Minibinder edits against a Nitrosopumilales DUF5615 domain-containing protein

A phenylalanine on the target's last helix stands out at this site, its ring meeting two helices of the starting binder. The target is a DUF5615 domain-containing protein from Nitrosopumilales, and the binder is a three-helix minibinder of 74 residues. Nothing here is measured in a lab: both the structures and the effect of each edit are computed predictions.

Target sequence: MSDIEFLIDENILGLDRFLDGYEIKYRKIGDPDCPKRGSKDPEVAKFAQKNKLVVLTNDDKLTKQCDLLDVEYLFMDLRDFAKKVNEYSKSH

Starting binder: NKKMKFSEEDIELVVKALKELVKRMKDDKKLQEMYEMFLEAVENDDHERILDVMFMISVYLLMKKKAEEEAKSQ

Here is the predicted structure of the unmutated complex.
């Protein structure tokens, strides 16, 4: 089946432990073979593009780079999150 | 690094949305667990954990949506 892999931005503390608990594939900024901590946003987005990763981030500037490279990402805005959850509910 | 502090109004909006989702998807045990984790984080006023649970729910729903799309292609 489809194997989605995520890239955790350096500023989201603790998310890796949650993802481990649900056997979700991910890499982190700072891991071996990943961009180092402090890497510039275009470098991170290009890495995600090359490796077909979905970026998990709260950095607005990184999401703009992802948009430019057609890289999928999740960005937490509570109102937007609630809207997306409601939309999902309507189709179920 | 960044300290997150969410307004009570926005948190209540999210709780209402998640409550409806769990009601509609009552057979999804993992989603029920994540909802309970979210409520616990809200009760403890743990905004960093609220953010973590929201990311986990978003990841979970994205994976479900993509699996549903693949099932339609078969």
């Amino acid at each position: 089946m489809s194997d989605i892999e995520f890239l955790i931005d350096e500023n989201i503390l603790g998310l890796d432990r949650f993802l481990d608990g649900y056997e979700i594939k991910y890499r982190k900024i700072g891991d071996p073979d990943c961009p180092k901590r402090g890497s510039k946003d275009p470098e991170v987005a290009k890495f995600a593009q090359k490796n077909k990763l979905v970026v998990l981030t709260n950095d607005d500037k990184l999401t703009k780079q992802c948009d430019l490279l057609d890289v999928e990402y999740l960005f937490m805005d509570l109102r937007d999150f609630a809207k997306k959850v409601n939309e999902y509910s309507k189709s179920h | 690094n960044k300290k997150m502090k969410f307004s009570e109004e926005d948190i209540e909006l999210v709780v209402k949305a998640l409550k409806e989702l769990v009601k509609r998807m009552k057979d999804d045990k993992k989603l029920q667990e994540m909802y309970e984790m979210f409520l616990e984080a809200v009760e403890n006023d743990d905004h960093e954990r609220i953010l973590d649970v929201m990311f986990m729910i978003s990841v979970y729903l994205l994976m479900k949506k993509k699996a549903e799309e693949e099932a339609k292609s078969q």

That phenylalanine is the target's Phe81. Binder helix 1 runs past it, from the target's Leu78 to Ser89. Helix 2 meets the target's Phe18 and Tyr22, while helix 3 lies against the target's strands and reaches both flanking helices. Every edit is to the binder, and each mutant is built from and compared with the current lead, initially the starting design.

1. Phe55Asp is expected to reduce affinity. In helix 3, the binder's Phe55 sits among the target's Ile12, Leu15, Leu56, Thr57, Asn58, Leu74 and Met76. Aspartate only grazes Ile12, Leu15 and Met76, and other contacts fall away, including that of binder Leu51 with target Met76. A short, charged side chain probably leaves this mostly nonpolar pocket unfilled and is costly to bury.

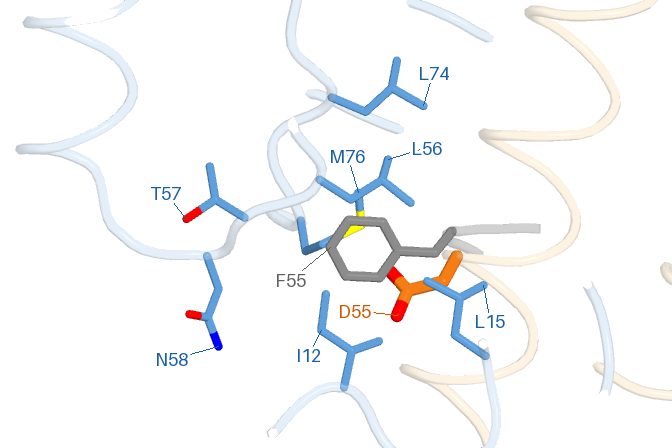
Phe55Asp, with the old side chain in gray, the new one in orange, and target Ile12, Leu15, Leu56, Thr57, Asn58, Leu74 and Met76 in blue. Throughout, dashed lines are the polar contacts of just the one model drawn; a bond that most other predictions lack is treated as absent in the text.

2. With Leu21Glu, the modelled interface deteriorates sharply. The binder's Leu21, in helix 1, rests against the target's Val85, Tyr88 and Ser89. The mutant cannot be placed reliably on the target, so its contacts are unknown, but a carboxylate is plausibly a poor partner for a valine and an aromatic ring.

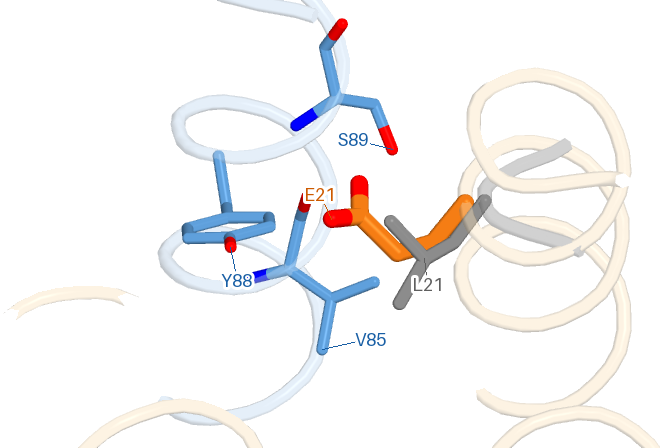
Leu21Glu laid onto the current lead's pose, with target Val85, Tyr88 and Ser89.

3. Asp10Leu and Lys66His together are expected to reduce affinity greatly. In helix 1, Leu10 still touches the target's Leu78 but gives up the salt bridge to its Arg79. In helix 3, His66 stays against the target's Ile4 but loses the salt bridge to its Glu72. The missing charge pairs may explain the drop, though the share of each edit is unknown.

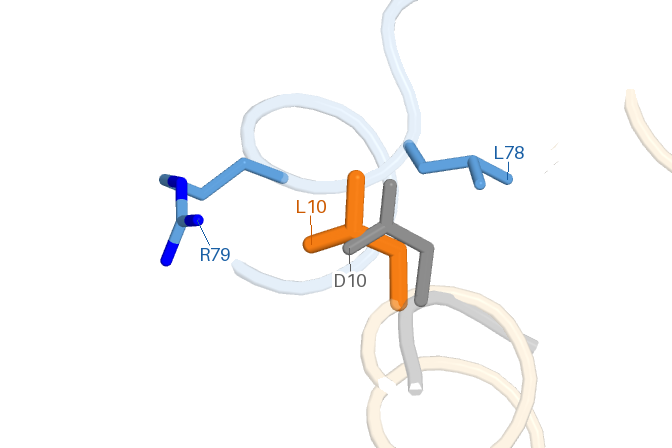
Asp10Leu beside target Leu78 and Arg79.

4. Leu21Asn makes the modelled interface deteriorate markedly. Asparagine stays against the target's Val85 and Ser89 and hydrogen bonds to Asn86 and Ser89, but leaves Tyr88. Some contacts appear elsewhere, while binder Ala17 parts from target Ala82 and Val85. Taken with the glutamate result, this suggests that position 21 needs a nonpolar surface, for which new hydrogen bonds do not compensate.

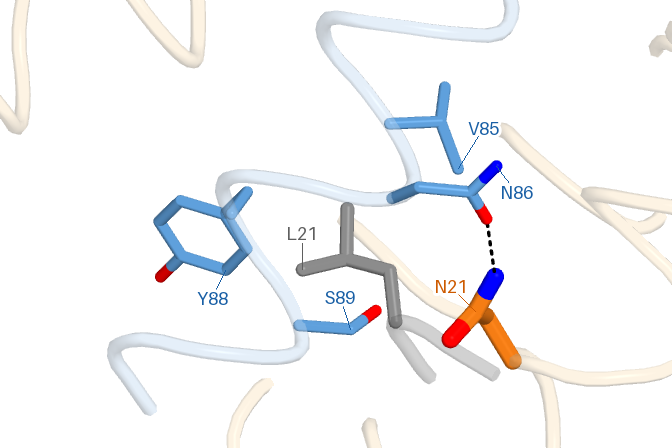
Leu21Asn with target Val85, Asn86, Tyr88 and Ser89.

5. Arg24Lys is expected to reduce affinity. At the end of helix 1, either side chain lies against the target's Ser89 and hydrogen bonds to its backbone. The charge is also kept, and the contacts do not explain the loss.

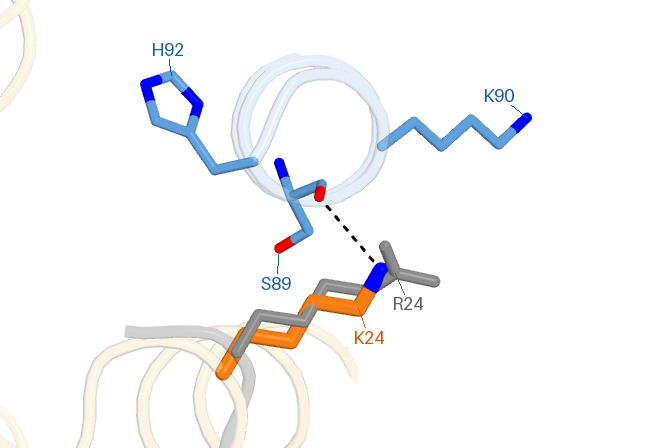
Arg24Lys near target Ser89, Lys90 and His92.

6. Glu70Arg leaves the modelled interface about the same. Near the end of helix 3, a hydrogen bond to the target's Ser2 gives way to contact with its Met1. Chain ends are often mobile and exposed, which may be why either charge is tolerated. The edit is not kept.

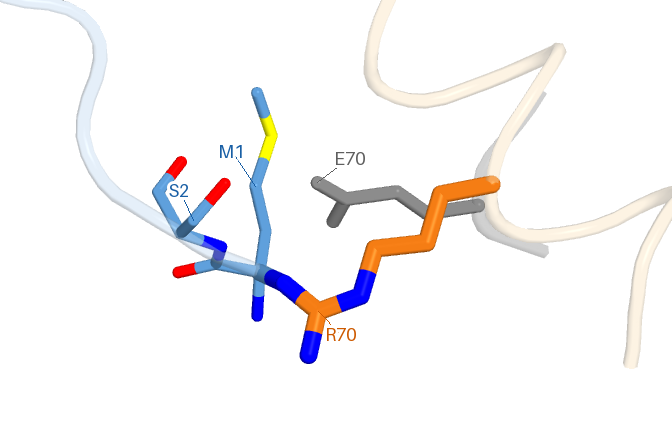
Glu70Arg beside target Met1 and Ser2.

7. The modelled interface deteriorates with Leu18Tyr. The binder's Leu18, in helix 1, nestles against the target's Phe81 and Val85, whereas tyrosine merely brushes Val85. The larger, rigid ring probably cannot fit the space that leucine occupies.

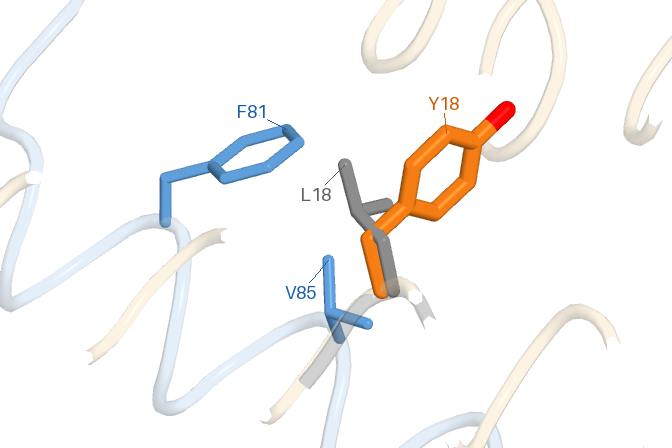
Leu18Tyr with target Phe81 and Val85.

8. Arg49Lys, Leu51Phe and Leu61Phe, all in helix 3, are expected to reduce affinity substantially. Lys49 loses the arginine's contact with the target's Phe18. Phe51 reaches beyond the target's Met76 to Ile12 and Asn58, and Phe61 stays on the target's Tyr88. Wider contact evidently does not ensure a better prediction, and no single edit can be blamed.

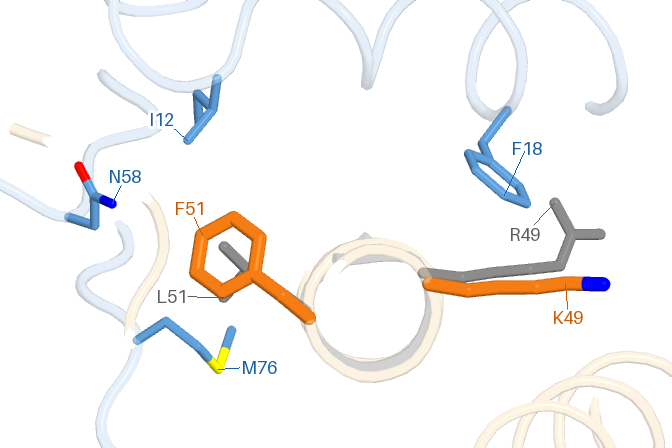
Leu51Phe and Arg49Lys with target Ile12, Phe18, Asn58 and Met76.

9. Ile11Val with Leu61Gly leaves predicted affinity essentially unchanged. Position 11, in helix 1, only skims the target's Leu78 in either form. Glycine at 61 gives up the contact with the target's Tyr88, which suggests that this leucine contributes little. Neither edit is carried forward.

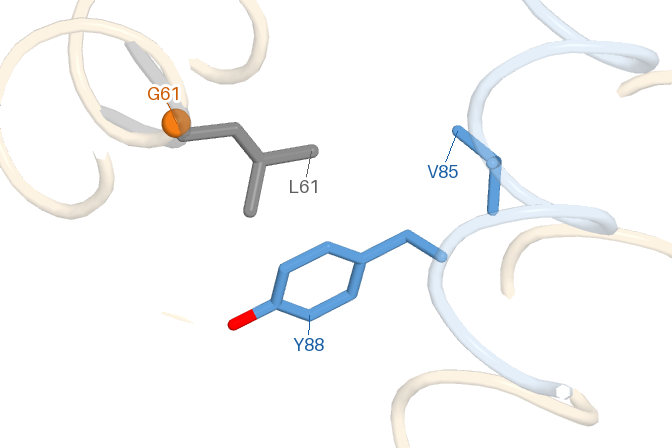
Leu61Gly near target Val85 and Tyr88.

10. With Asp10Val, Ile11Met and Met54Tyr, the modelled interface holds level. Val10 touches the target's Leu78 and Arg79 without a salt bridge, and Met11 settles onto that same leucine. In helix 3, Tyr54 keeps the methionine's contacts with the target's Met76, Leu78 and Phe81, adds Phe75, and hydrogen bonds to the backbone of Phe75 and Asp77. Either the salt bridge is dispensable or the gains offset its loss. The current lead stands.

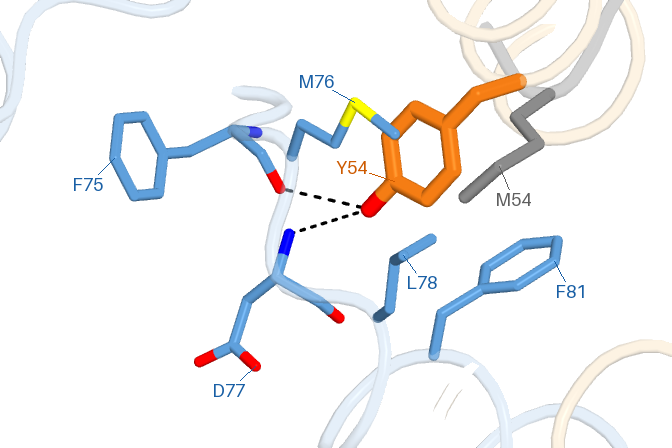
Met54Tyr in the triple mutant, with target Phe75, Met76, Asp77, Leu78 and Phe81.

11. Met54Tyr alone is expected to leave affinity much as it is. Tyrosine again lies against the target's Met76, Leu78 and Phe81 and bonds to the backbone of Phe75 and Asp77. These hydrogen bonds may only repay the cost of removing water from the polar groups. The edit is not kept.

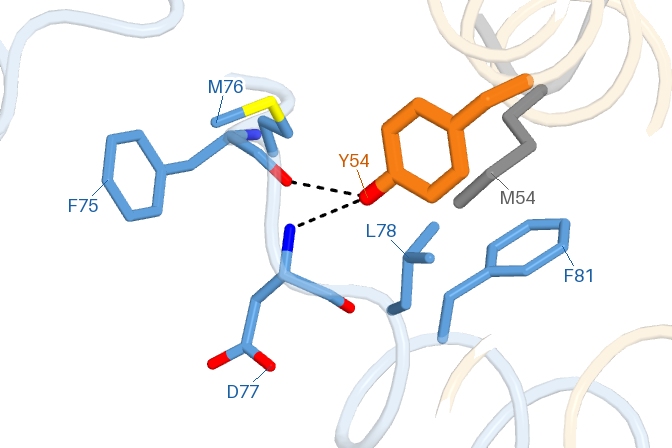
Met54Tyr alone, with target Phe75, Met76, Asp77, Leu78 and Phe81.

12. Met56Leu is expected to enhance affinity greatly. This helix 3 position contacts the target's Phe18 and Tyr22 before and after, and binder Met37 now reaches that tyrosine too. Leucine is branched and less flexible than methionine, so it may fit the two rings more snugly and lose less freedom on binding. This mutant becomes the current lead.

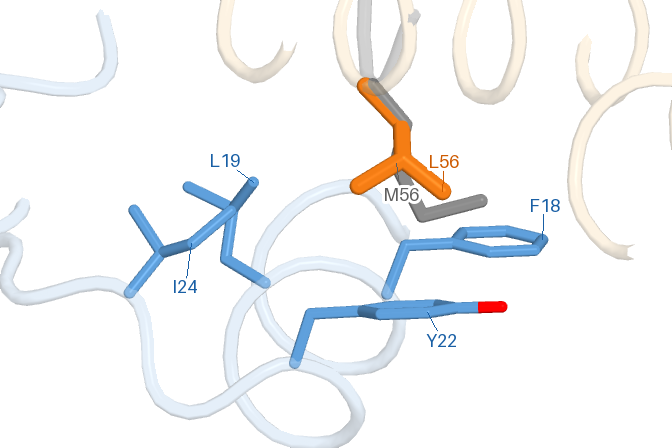
Met56Leu with target Phe18, Leu19, Tyr22 and Ile24.

13. Lys66Arg makes no appreciable difference to the modelled interface. Arginine preserves both the contact with the target's Ile4 and the salt bridge to its Glu72, so either long, positive side chain seems to serve. The current lead keeps lysine.

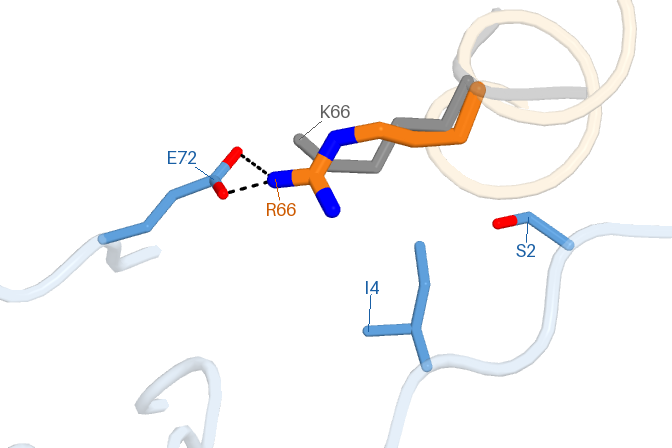
Lys66Arg with target Ser2, Ile4 and Glu72.

14. Pairing Lys66Arg with Lys72Ala leaves expected affinity about the same. Arg66 again meets the target's Ile4 and Glu72. Binder position 72, at the tip of helix 3, has no lasting contact with the target as either residue, which probably explains its indifference. This mutant is set aside.

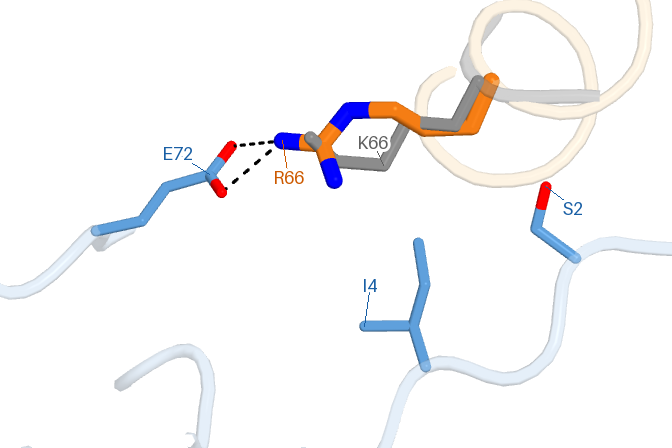
Lys66Arg in the double mutant, with target Ser2, Ile4 and Glu72.

15. With Ser58Ala, the modelled interface neither improves nor deteriorates noticeably. The helix 3 serine lightly touches the target's Leu74, Met76 and Phe81, while alanine rests more firmly on Phe81. A methyl group suits these nonpolar neighbours, but binder Phe55 loses touch with target Asn58, and the changes may cancel. The edit is not kept.

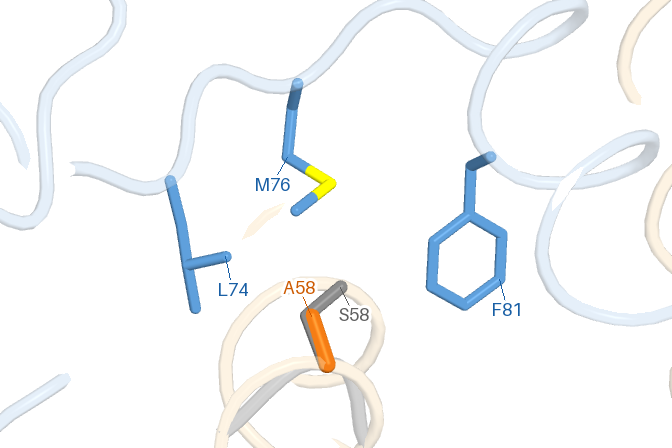
Ser58Ala among target Leu74, Met76 and Phe81.

16. Phe6Tyr, Asp52Met and Lys66Arg together are expected to enhance affinity. Tyr6, in the binder's opening loop, stays on the target's Leu78, and Arg66 keeps the lysine's partners. In helix 3, Met52 retains the aspartate's contacts with the target's Leu15 and Phe18 and adds Ile12. Replacing a charge on this nonpolar patch is a plausible source of the gain. Lys66Arg is neutral alone, but neither of the other edits is isolated. All three enter the current lead.

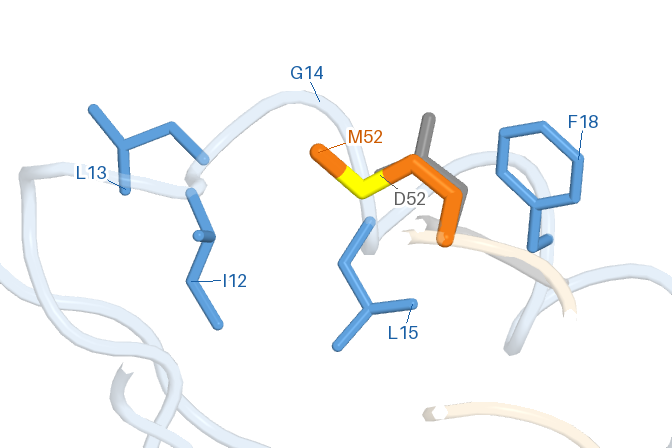
Asp52Met with target Ile12, Leu13, Gly14, Leu15 and Phe18.

17. With Val14Met, Glu33Lys and Met54Val, the modelled interface deteriorates severely. Met14, in helix 1, still meets the target's Leu78 and Phe81, and Val54 still meets both of these and Met76. In helix 2, Lys33 loses the glutamate's hydrogen bond to the target's Tyr22. That loss, crowding at position 14 or valine's weak preference for helices could each contribute, and this mutant cannot separate them.

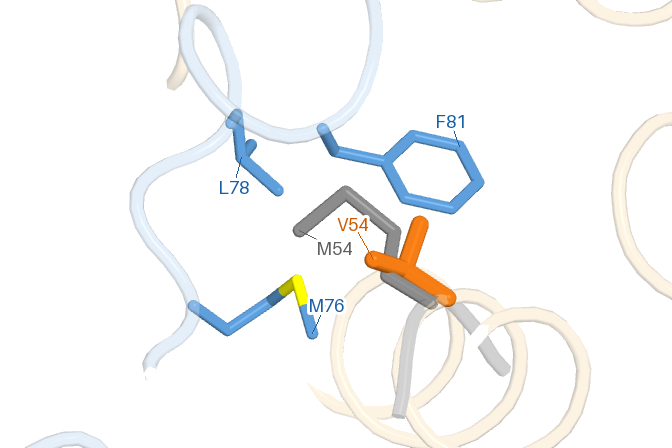
Met54Val beside target Met76, Leu78 and Phe81.

18. With Val14Ala and Met54Gly, the modelled interface improves. Ala14 keeps the target's Phe81 but releases Leu78, and Gly54 retains only glancing contact with the target's Met76 and Phe81. The binder's Phe38 and Ile50 now meet the target's Leu78, and binder Met52 reaches target Gly14. Smaller residues may let the helices settle closer to the target, although neither edit can be credited alone. Both are carried forward.

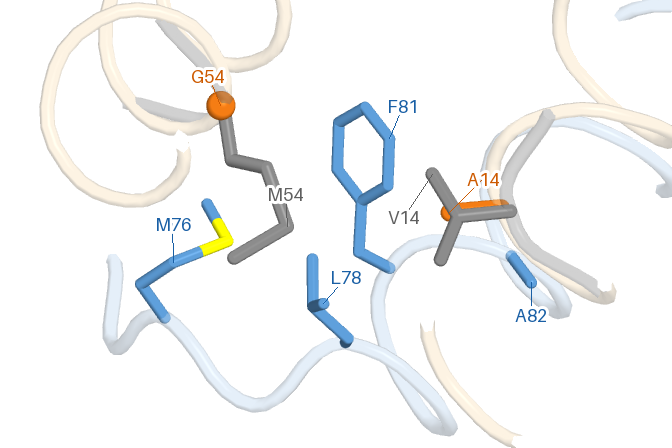
Val14Ala and Met54Gly with target Met76, Leu78, Phe81 and Ala82.

Mutant 18 is the best design overall, carrying Phe6Tyr, Val14Ala, Asp52Met, Met54Gly, Met56Leu and Lys66Arg. Its interface is modelled with confidence, and its expected affinity is far above that of the starting design.

Final binder: NKKMKYSEEDIELAVKALKELVKRMKDDKKLQEMYEMFLEAVENDDHERILMVGFLISVYLLMKKRAEEEAKSQ

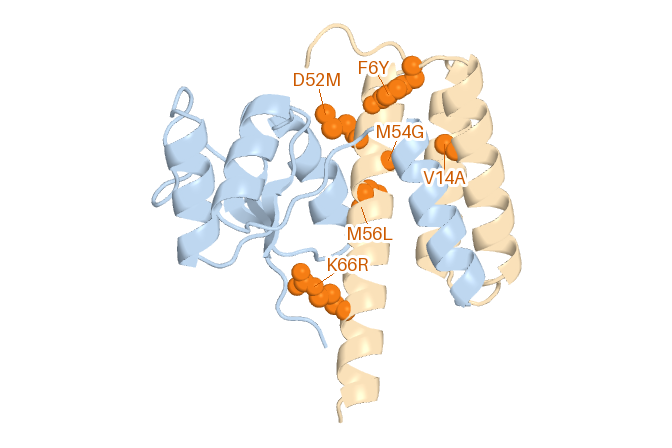
The final complex, with the target in pale blue, the binder in pale orange, and side chains that differ from the start as orange spheres.

Against this target, the predictions favor a closely fitted nonpolar interface. On binder helix 3, they favor phenylalanine at 55 for the pocket around the target's Leu15 and Leu56, and leucine at binder position 56 against the target's Phe18 and Tyr22, the only gain traced to a single edit. On helix 1, they favor leucines at 18 and 21, facing the target's Phe81, Val85 and Tyr88, and arginine over lysine at 24. Combined edits also support methionine at binder position 52 and small residues at 14 and 54 together. Lysine and arginine serve equally at 66, opposite the target's Glu72, while binder positions 58, 61, 70 and 72 tolerate at least some change.

The predictions argue against aspartate at binder position 55, polar or charged residues at 21 and a bulky ring at 18. Less certainly, they discourage removing the salt bridges of binder positions 10 and 66 together. Extra hydrogen bonds bring no predicted gain here, and the fit of a nonpolar side chain appears to matter more than added bulk.